The target is legumain, an asparaginyl peptidase.

Target sequence: MNKTRRNKCYDMFTGHQYNVIVFWCGHGGWNRLAWGDNTIKGKDVRGILAAMHNVGRYRRMLFVIDACYSGSIGEACLGLPGVLFVTAANADEPSKADKKGIDMGVWLSNGFARAFHETVDERPDITLRDLYYILARNTVGSHATIYNAECYGNLFHLTMGEYLNR

Starting minibinder: GYIIIYIRPDDDDPLSDPLDEDAPELLARGLAAALDEFERRRARARRRDDDDDDEFRVRARDRSGRTVTVTVRVRR

Predicted structure:
């Protein structure tokens, strides 16, 4: 039996690691995120996050992607240790995303992004499963999706605060 | 606690070559810059008893001169 498998979602390290949410809002295509005229492929997202986790740059990560075809990034990253992906779209569909990174008005008019920000601010005791349901209910024109759910075999018991604060 | 790293890629990268190469360094450098700056700020703030959220921005560049700006919020 692999003794480390049960604890992939719980960091057994003590000390200086931190839990991280990454919130990406921008444009995407199938198996890529857009950055200006450049792209970042799903395999590169996977490699970057794996390398950072391997050297302890973060303990647990919730990677939230508000982009077209953002589920395709989640699919490319299945099996990554320590990372949950929540995407505004599944792998085969577009979503409404705004590449202006500092325009919070556009963020707040986007149901996925608004629901995420409000929930993070107001409900630290919400379970990750209920967070997903809130995002899914508030996402219009696409389907909010979670990846790496096997690390969440008990989603209805694990609160966002337990994942991110403890 | 935890931190939130907001990545909203800037529209107007002055070195915008359309897709000559993948730009994986932008993500890696953006995340690294956010974490490095957070660590620096935490070290400076160790003597403070302060429950307020911290928010700051960092800018990183890859070797081609392409830039990323990320916003970091700290949650206690």
């Amino acid at each position: 039996m692999n003794k480390t498998r049960r604890n992939k979602c719980y960091d057994m390290f003590t000390g200086h690691q931190y839990n991280v949410i990454v919130f990406w809002c921008g444009h995407g295509g199938w198996n890529r995120l857009a950055w200006g005229d450049n792209t970042i492929k799903g395999k590169d997202v996977r490699g970057i996050l794996a390398a950072m986790h391997n050297v302890g740059r973060y303990r647990r990560m919730l990677f939230v992607i508000d982009a077209c075809y953002s589920g395709s990034i989640g699919e490319a990253c299945l099996g990554l240790p320590g990372v949950l992906f929540v995407t505004a779209a599944n792998a085969d569909e577009p979503s409404k995303a705004d590449k202006k990174g500092i325009d919070m008005g556009v963020w707040l008019s986007n149901g996925f992004a608004r629901a995420f920000h409000e929930t993070v601010d107001e409900r630290p005791d919400i379970t990750l499963r209920d967070l997903y349901y809130i995002l899914a209910r508030n996402t219009v024109g696409s389907h909010a999706t979670i990846y790496n759910a096997e690390c969440y075999g008990n989603l209805f018991h694990l609160t966002m605060g337990e994942y991110l604060n403890r | 606690g935890y931190i939130i790293i907001y990545i909203r890629p800037d529209d107007d990268d002055p070195l915008s070559d359309p897709l000559d190469e993948d730009a994986p360094e932008l993500l890696a450098r953006g995340l690294a810059a956010a974490l490095d700056e957070f660590e620096r700020r935490r070290a400076r703030a160790r003597r403070r008893d302060d429950d307020d959220d911290d928010e700051f921005r960092v800018r990183a560049r890859d070797r081609s001169g392409r830039t990323v700006t990320v916003t970091v919020r700290v949650r206690r």

All structures and outcomes here are computed predictions, and none has been measured.

The first variant is Y2G+I4M+R8D. In the binder's first strand, Y2 rests on the target's N19, I21 and L164, and I4 on its I21, while R8, in the following loop, lies against target W107. For this variant, the predicted strength of binding shrinks sharply. The binder shifts, and although M4 reaches target F23 and F116, G2 and D8 only graze the surface. Stripping a strand residue of its side chain probably costs both packing and rigidity, but the swaps cannot be judged separately.

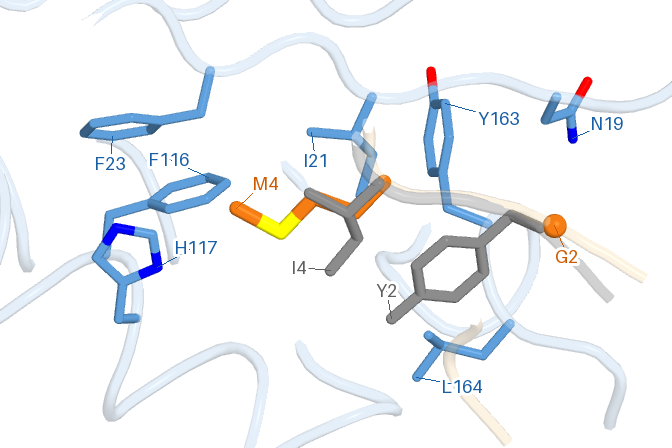
Y2G and I4M near target N19, I21, F23, F116 and L164, with old side chains gray, new ones orange and target residues blue. Throughout, dashed lines are the polar contacts of just the one model drawn; a bond that most other predictions lack is treated as absent in the text.

In G1S+A23L, the binder's G1 starts out skimming target L164 and N165, and A23, in the helix, touches target N38 and makes a backbone hydrogen bond to T39. The pair is predicted to leave binding as is. L23 spreads over target W35, N38, T39 and I40 but loses that bond, so the gain and loss may cancel.

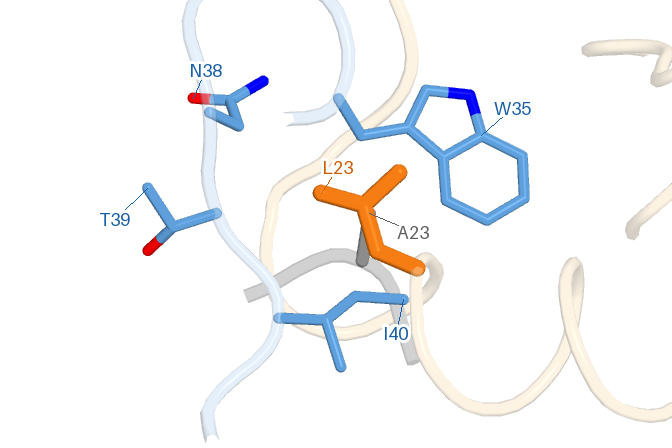
A23L beside target W35, N38, T39 and I40.

Y2N+R66H replaces the strand tyrosine and a third-strand arginine that hydrogen-bonds to target N38. With these swaps, the target should find the binder an unchanged partner. N2 hydrogen-bonds to target N165 and the backbone of L164, which may make up for the missing ring. H66 hardly reaches N38, suggesting that the arginine's bond is dispensable.

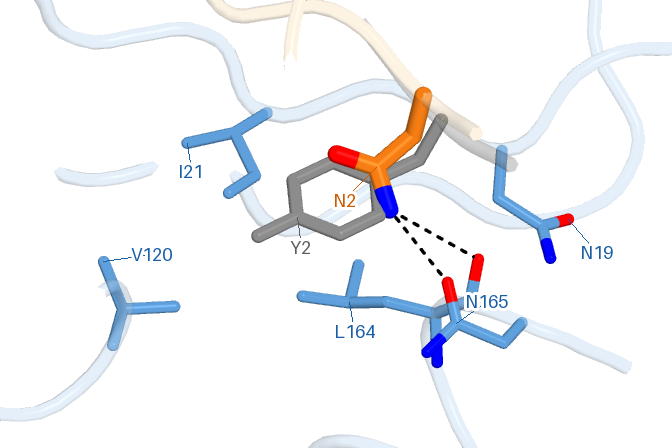
Y2N among target N19, I21, L164 and N165.

D11G+D36S+R73Q changes a loop aspartate with no lasting contact, a helix aspartate salt-bridged to target R57, and a third-strand arginine at the fringe of target D121. It is expected to come out level with the best design so far. S36 still hydrogen-bonds to R57, so a neutral polar group seems able to stand in for the charge.

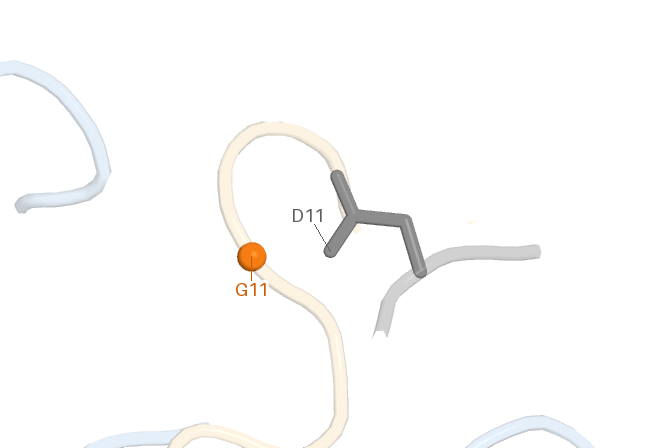
D11G, with the old binder laid onto the new pose and no target residue near enough to draw.

D11S+L35Q+D36A alters the same loop position and the two helix residues that meet target R57, L35 by packing and D36 by charge. The computed strength of binding shrinks. In a shifted pose, Q35 touches target F13 and hydrogen-bonds to the backbone of R57, while A36 moves against M12. Giving up both the leucine's packing and the salt bridge is a plausible cause.

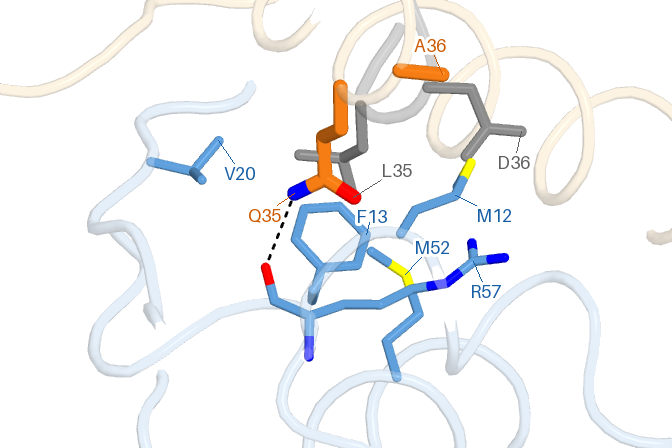
L35Q and D36A with target M12, F13 and R57.

Y2W+I3K+A23I involves the binder's Y2 and A23 again, along with I3, which covers target V20 and pairs its backbone with N19 and I21. These swaps greatly weaken predicted binding. The variant cannot be placed reliably on the target, so there are no new contacts to read. A charged lysine against a valine is one suspect, and crowding by the other two larger residues is another.

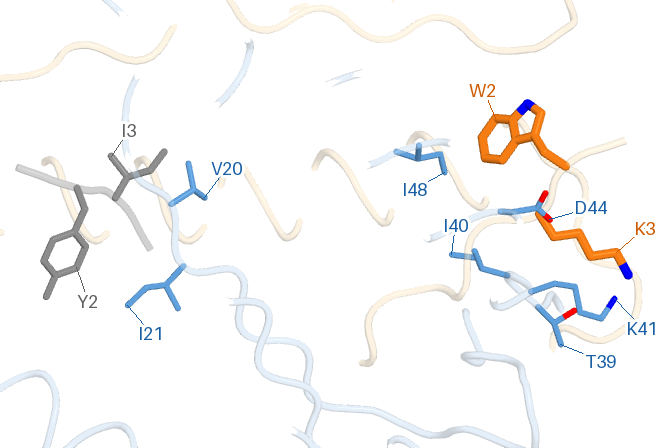
Y2W and I3K, with the variant laid onto the earlier design's pose near target V20 and I21.

G1S+D17G changes the binder's first residue, loosely beside target L164 and N165, and a loop aspartate that has no regular partner. The modelled target finds it an unchanged partner. S1 forms backbone hydrogen bonds with target N165, but these may be worth little at a mobile chain end.

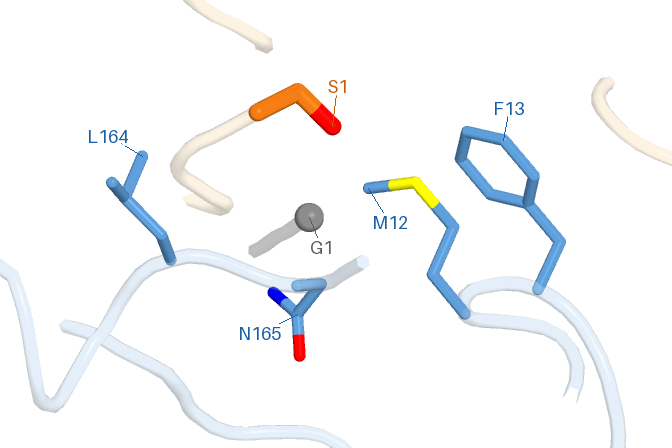
G1S near target L164 and N165.

P9N+D36W replaces a loop proline nestled against target W24 and W35, and the aspartate paired with target R57. It is predicted to fall behind the best design so far, though with some doubt. The pose moves, N9 makes a backbone hydrogen bond to target C25, and W36 finds nothing to hold. That bond probably does not repay the lost ring packing and salt bridge.

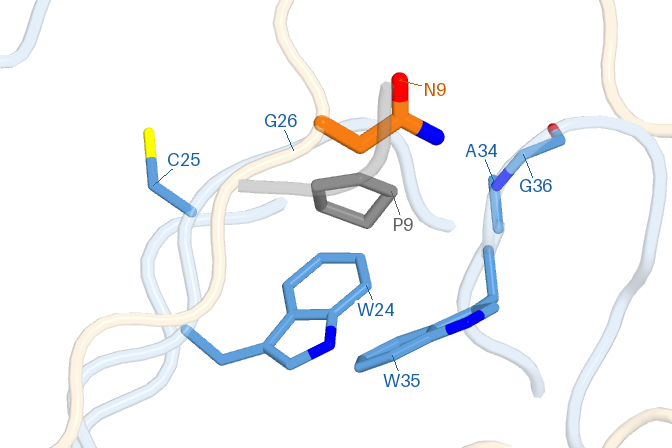
P9N near target W24, C25 and W35.

Both swaps in L26G+E39Q lie in the binder's helix, where L26 leans on target W35 and E39 on target Y18. The expected strength of binding shrinks. G26 all but loses the tryptophan, and Q39 turns to target H16. Glycine removes hydrophobic cover and tends to destabilize a helix, though leaving Y18 could also contribute.

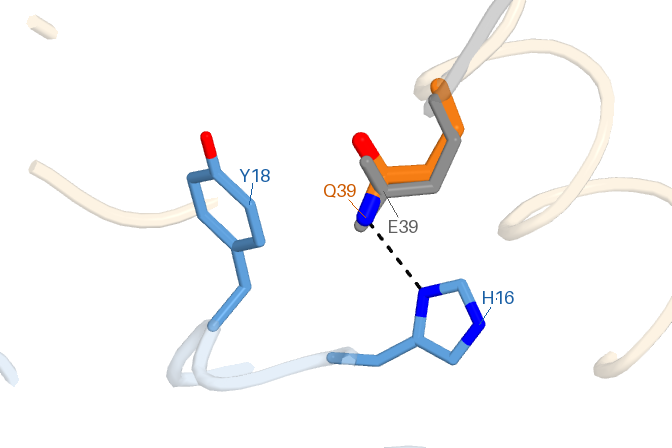
E39Q with target H16 and Y18.

I7V+A23S+L35F includes a first-strand isoleucine that touches target V22, W24 and W35 and pairs its backbone with F23 and C25. The binder's A23 and L35 sit by target N38 and R57, respectively. The combination weakens computed binding. V7 loses V22 and the bond to C25, S23 keeps the alanine's contacts, and F35 reaches target Y18, V20, M52 and Y58 as well as R57. The looser strand may outweigh that broader contact, or the ring may fit poorly.

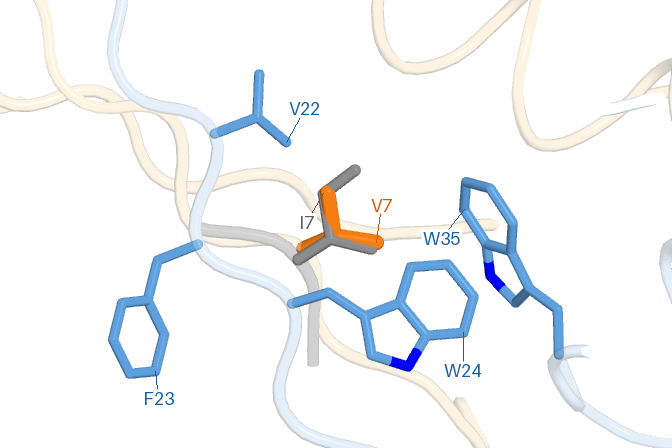
I7V against target V22, F23, W24 and W35.

D22A+R75K changes a helix aspartate that salt-bridges to target K41 but also lies near the negative D44, and a third-strand arginine paired with target D121. The target is predicted to find this binder a tighter partner, and it becomes the best design so far. K75 keeps its salt bridge, while A22 only brushes target N38. The binder resettles, bringing A23 onto target W35 and I40, and P24 onto I40. Relief of repulsion from D44 and better hydrophobic packing may together outweigh the lost bridge to K41.

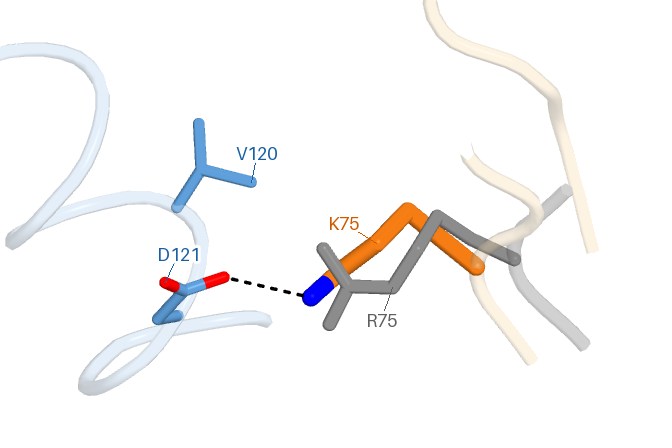
R75K beside target V120 and D121.

On this new background, A22P+F38Y replaces the helix alanine near target N38 and a phenylalanine resting on target Y18. It should come out behind the best design so far. P22 has no stable contact, and Y38 stays on Y18, but the binder's A23 leaves target N38 and its R42 loses a hydrogen bond to Y18. Either swap could be disturbing its neighbours.

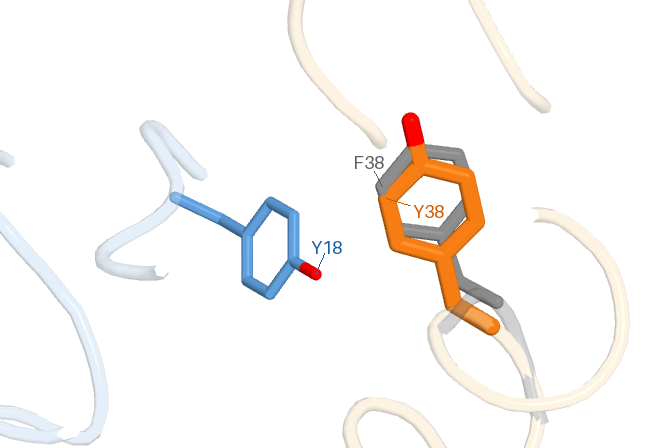
F38Y next to target Y18.

P9E+P24K+L35V removes the binder's prolines on target W24 and W35 and on target I40 and D44, and shortens the leucine on target R57. Predicted binding strength shrinks. E9 retains only W35, K24 gains a salt bridge to D44 but leaves I40, and V35 moves to target F13. The new charge pair apparently cannot offset the lost nonpolar packing.

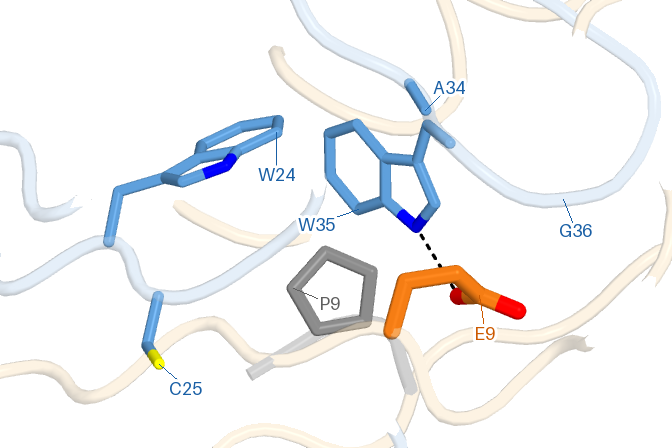
P9E near target W24 and W35.

Y2L+V68A trims the tyrosine on target N19, I21 and L164 and a third-strand valine on target W35. The pair weakens modelled binding. L2 turns toward target P124 and M160 while keeping L164, and the binder's I3 loses its backbone bond to N19. A68 still touches W35, but the binder's A23 no longer does. A frayed strand or thinner cover over the tryptophan could each explain the result.

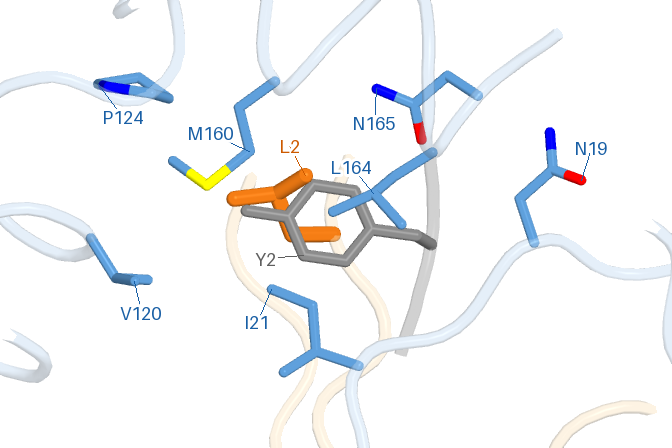
Y2L among target N19, I21, P124, M160 and L164.

D11I+P24W changes the free loop aspartate and the helix proline on target I40 and D44. The target should find this variant an unchanged partner. W24 of the binder lies across target D44 and I48, and the loop gains hydrogen bonds to target W35 and G36, but binder Y6 loses one to H117. Position 24 evidently has room for bulk, with no clear reward.

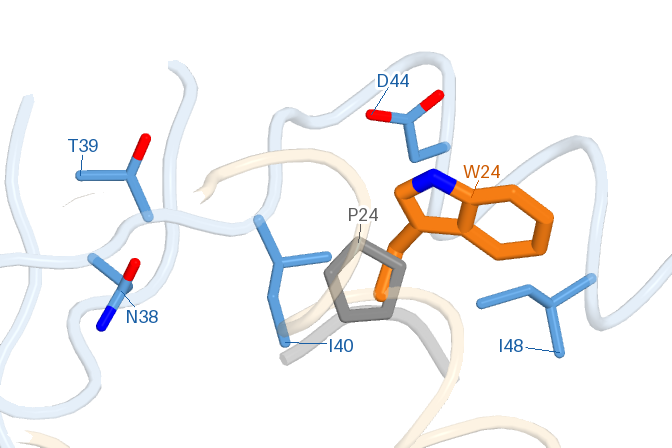
P24W near target I40, D44 and I48.

L35R+D36A+R57K alters both helix residues facing the target's R57, plus the binder's own R57, a second-strand residue away from the interface. It is predicted to come out far behind the best design so far. R35 lies against the target arginine and hydrogen-bonds to its backbone, while A36 makes no lasting contact. Placing one positive charge beside another while removing the neighbouring acid is the likely problem.

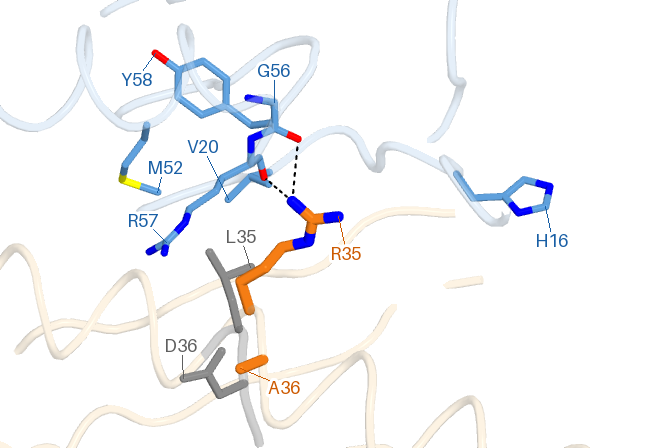
L35R and D36A near target V20, M52, R57 and Y58.

In G1S+D12N+A43R, the binder's G1 already has a backbone hydrogen bond to target N165, loop residue D12 just grazes target W35, and helix residue A43 is out of contact. The computed strength of binding grows, making this the best design so far. N12 settles onto W35 and the binder's D13 adds a backbone hydrogen bond to it, while S1 keeps the existing bond and R43 touches nothing. Removing a charge from the acidic loop may help it approach the tryptophan, but no variant isolates that swap.

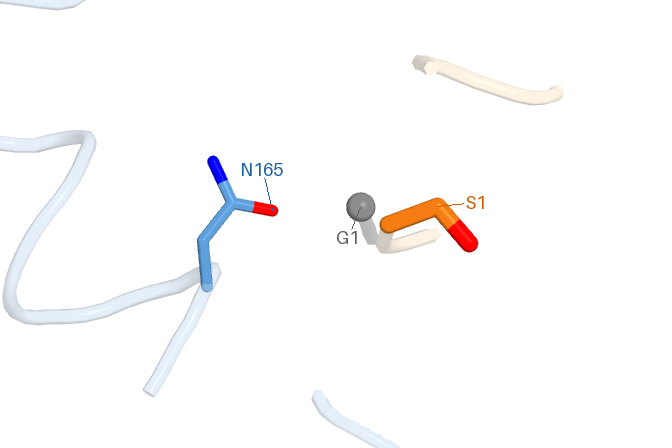
G1S beside target N165.

Y2F+K75R takes the hydroxyl off the tyrosine on target N19, I21 and L164, and restores arginine where lysine meets target V120 and D121. It is expected to leave binding as is. F2 keeps the tyrosine's contacts and adds V120, and R75 keeps the salt bridge. Either basic residue seems to serve, which hints that D22A drove the earlier gain.

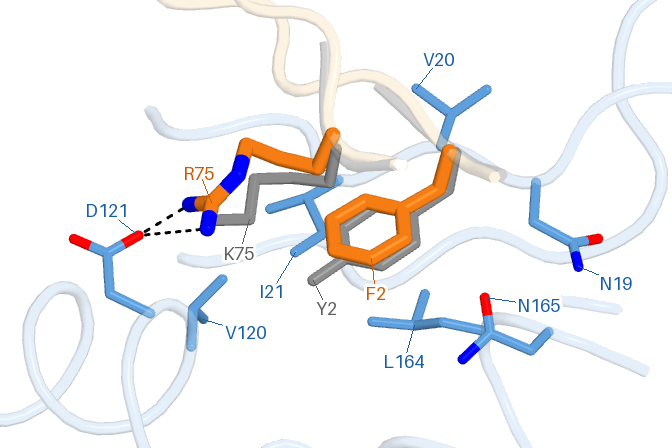
Y2F and K75R with target N19, I21, V120, D121 and L164.

The best design overall carries G1S+D12N+D22A+A43R+R75K. It has a confidently modelled interface and is predicted to bind far better than the starting design.

Final sequence: SYIIIYIRPDDNDPLSDPLDEAAPELLARGLAAALDEFERRRRRARRRDDDDDDEFRVRARDRSGRTVTVTVRVKR

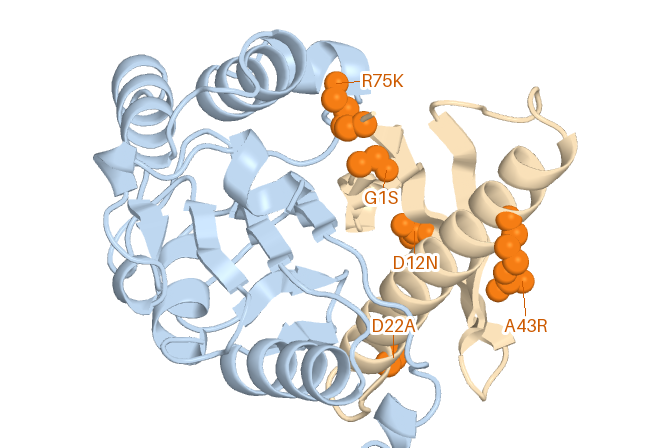
The final complex, with the target pale blue, the binder pale orange and side chains that differ from the start as orange spheres.

The predictions favor a binder whose first strand pairs with the target's backbone from N19 to C25, with isoleucines at positions 3 and 7 and tyrosine, phenylalanine or hydrogen-bonding asparagine at 2. Around target W24 and W35, they favor proline at binder position 9, a neutral residue at 12, and hydrophobic side chains at 26 and 68. Along the helix, they favor alanine at 22 near target D44, nonpolar residues at 23 and 24, and retaining F38 and E39 against target Y18. The unchanged binder residues L27 and L31 cover target I48 and M52. Target R57 is best met by leucine at 35 and aspartate or serine at 36, and target D121 by lysine or arginine at 75.

The predictions disfavor glycine in place of a packing side chain, new charges on hydrophobic contacts, and like charges beside target D44 or R57. Every variant that replaces the binder's L35 fares worse. Since all these swaps come in combinations, the preferences at single positions remain inferences.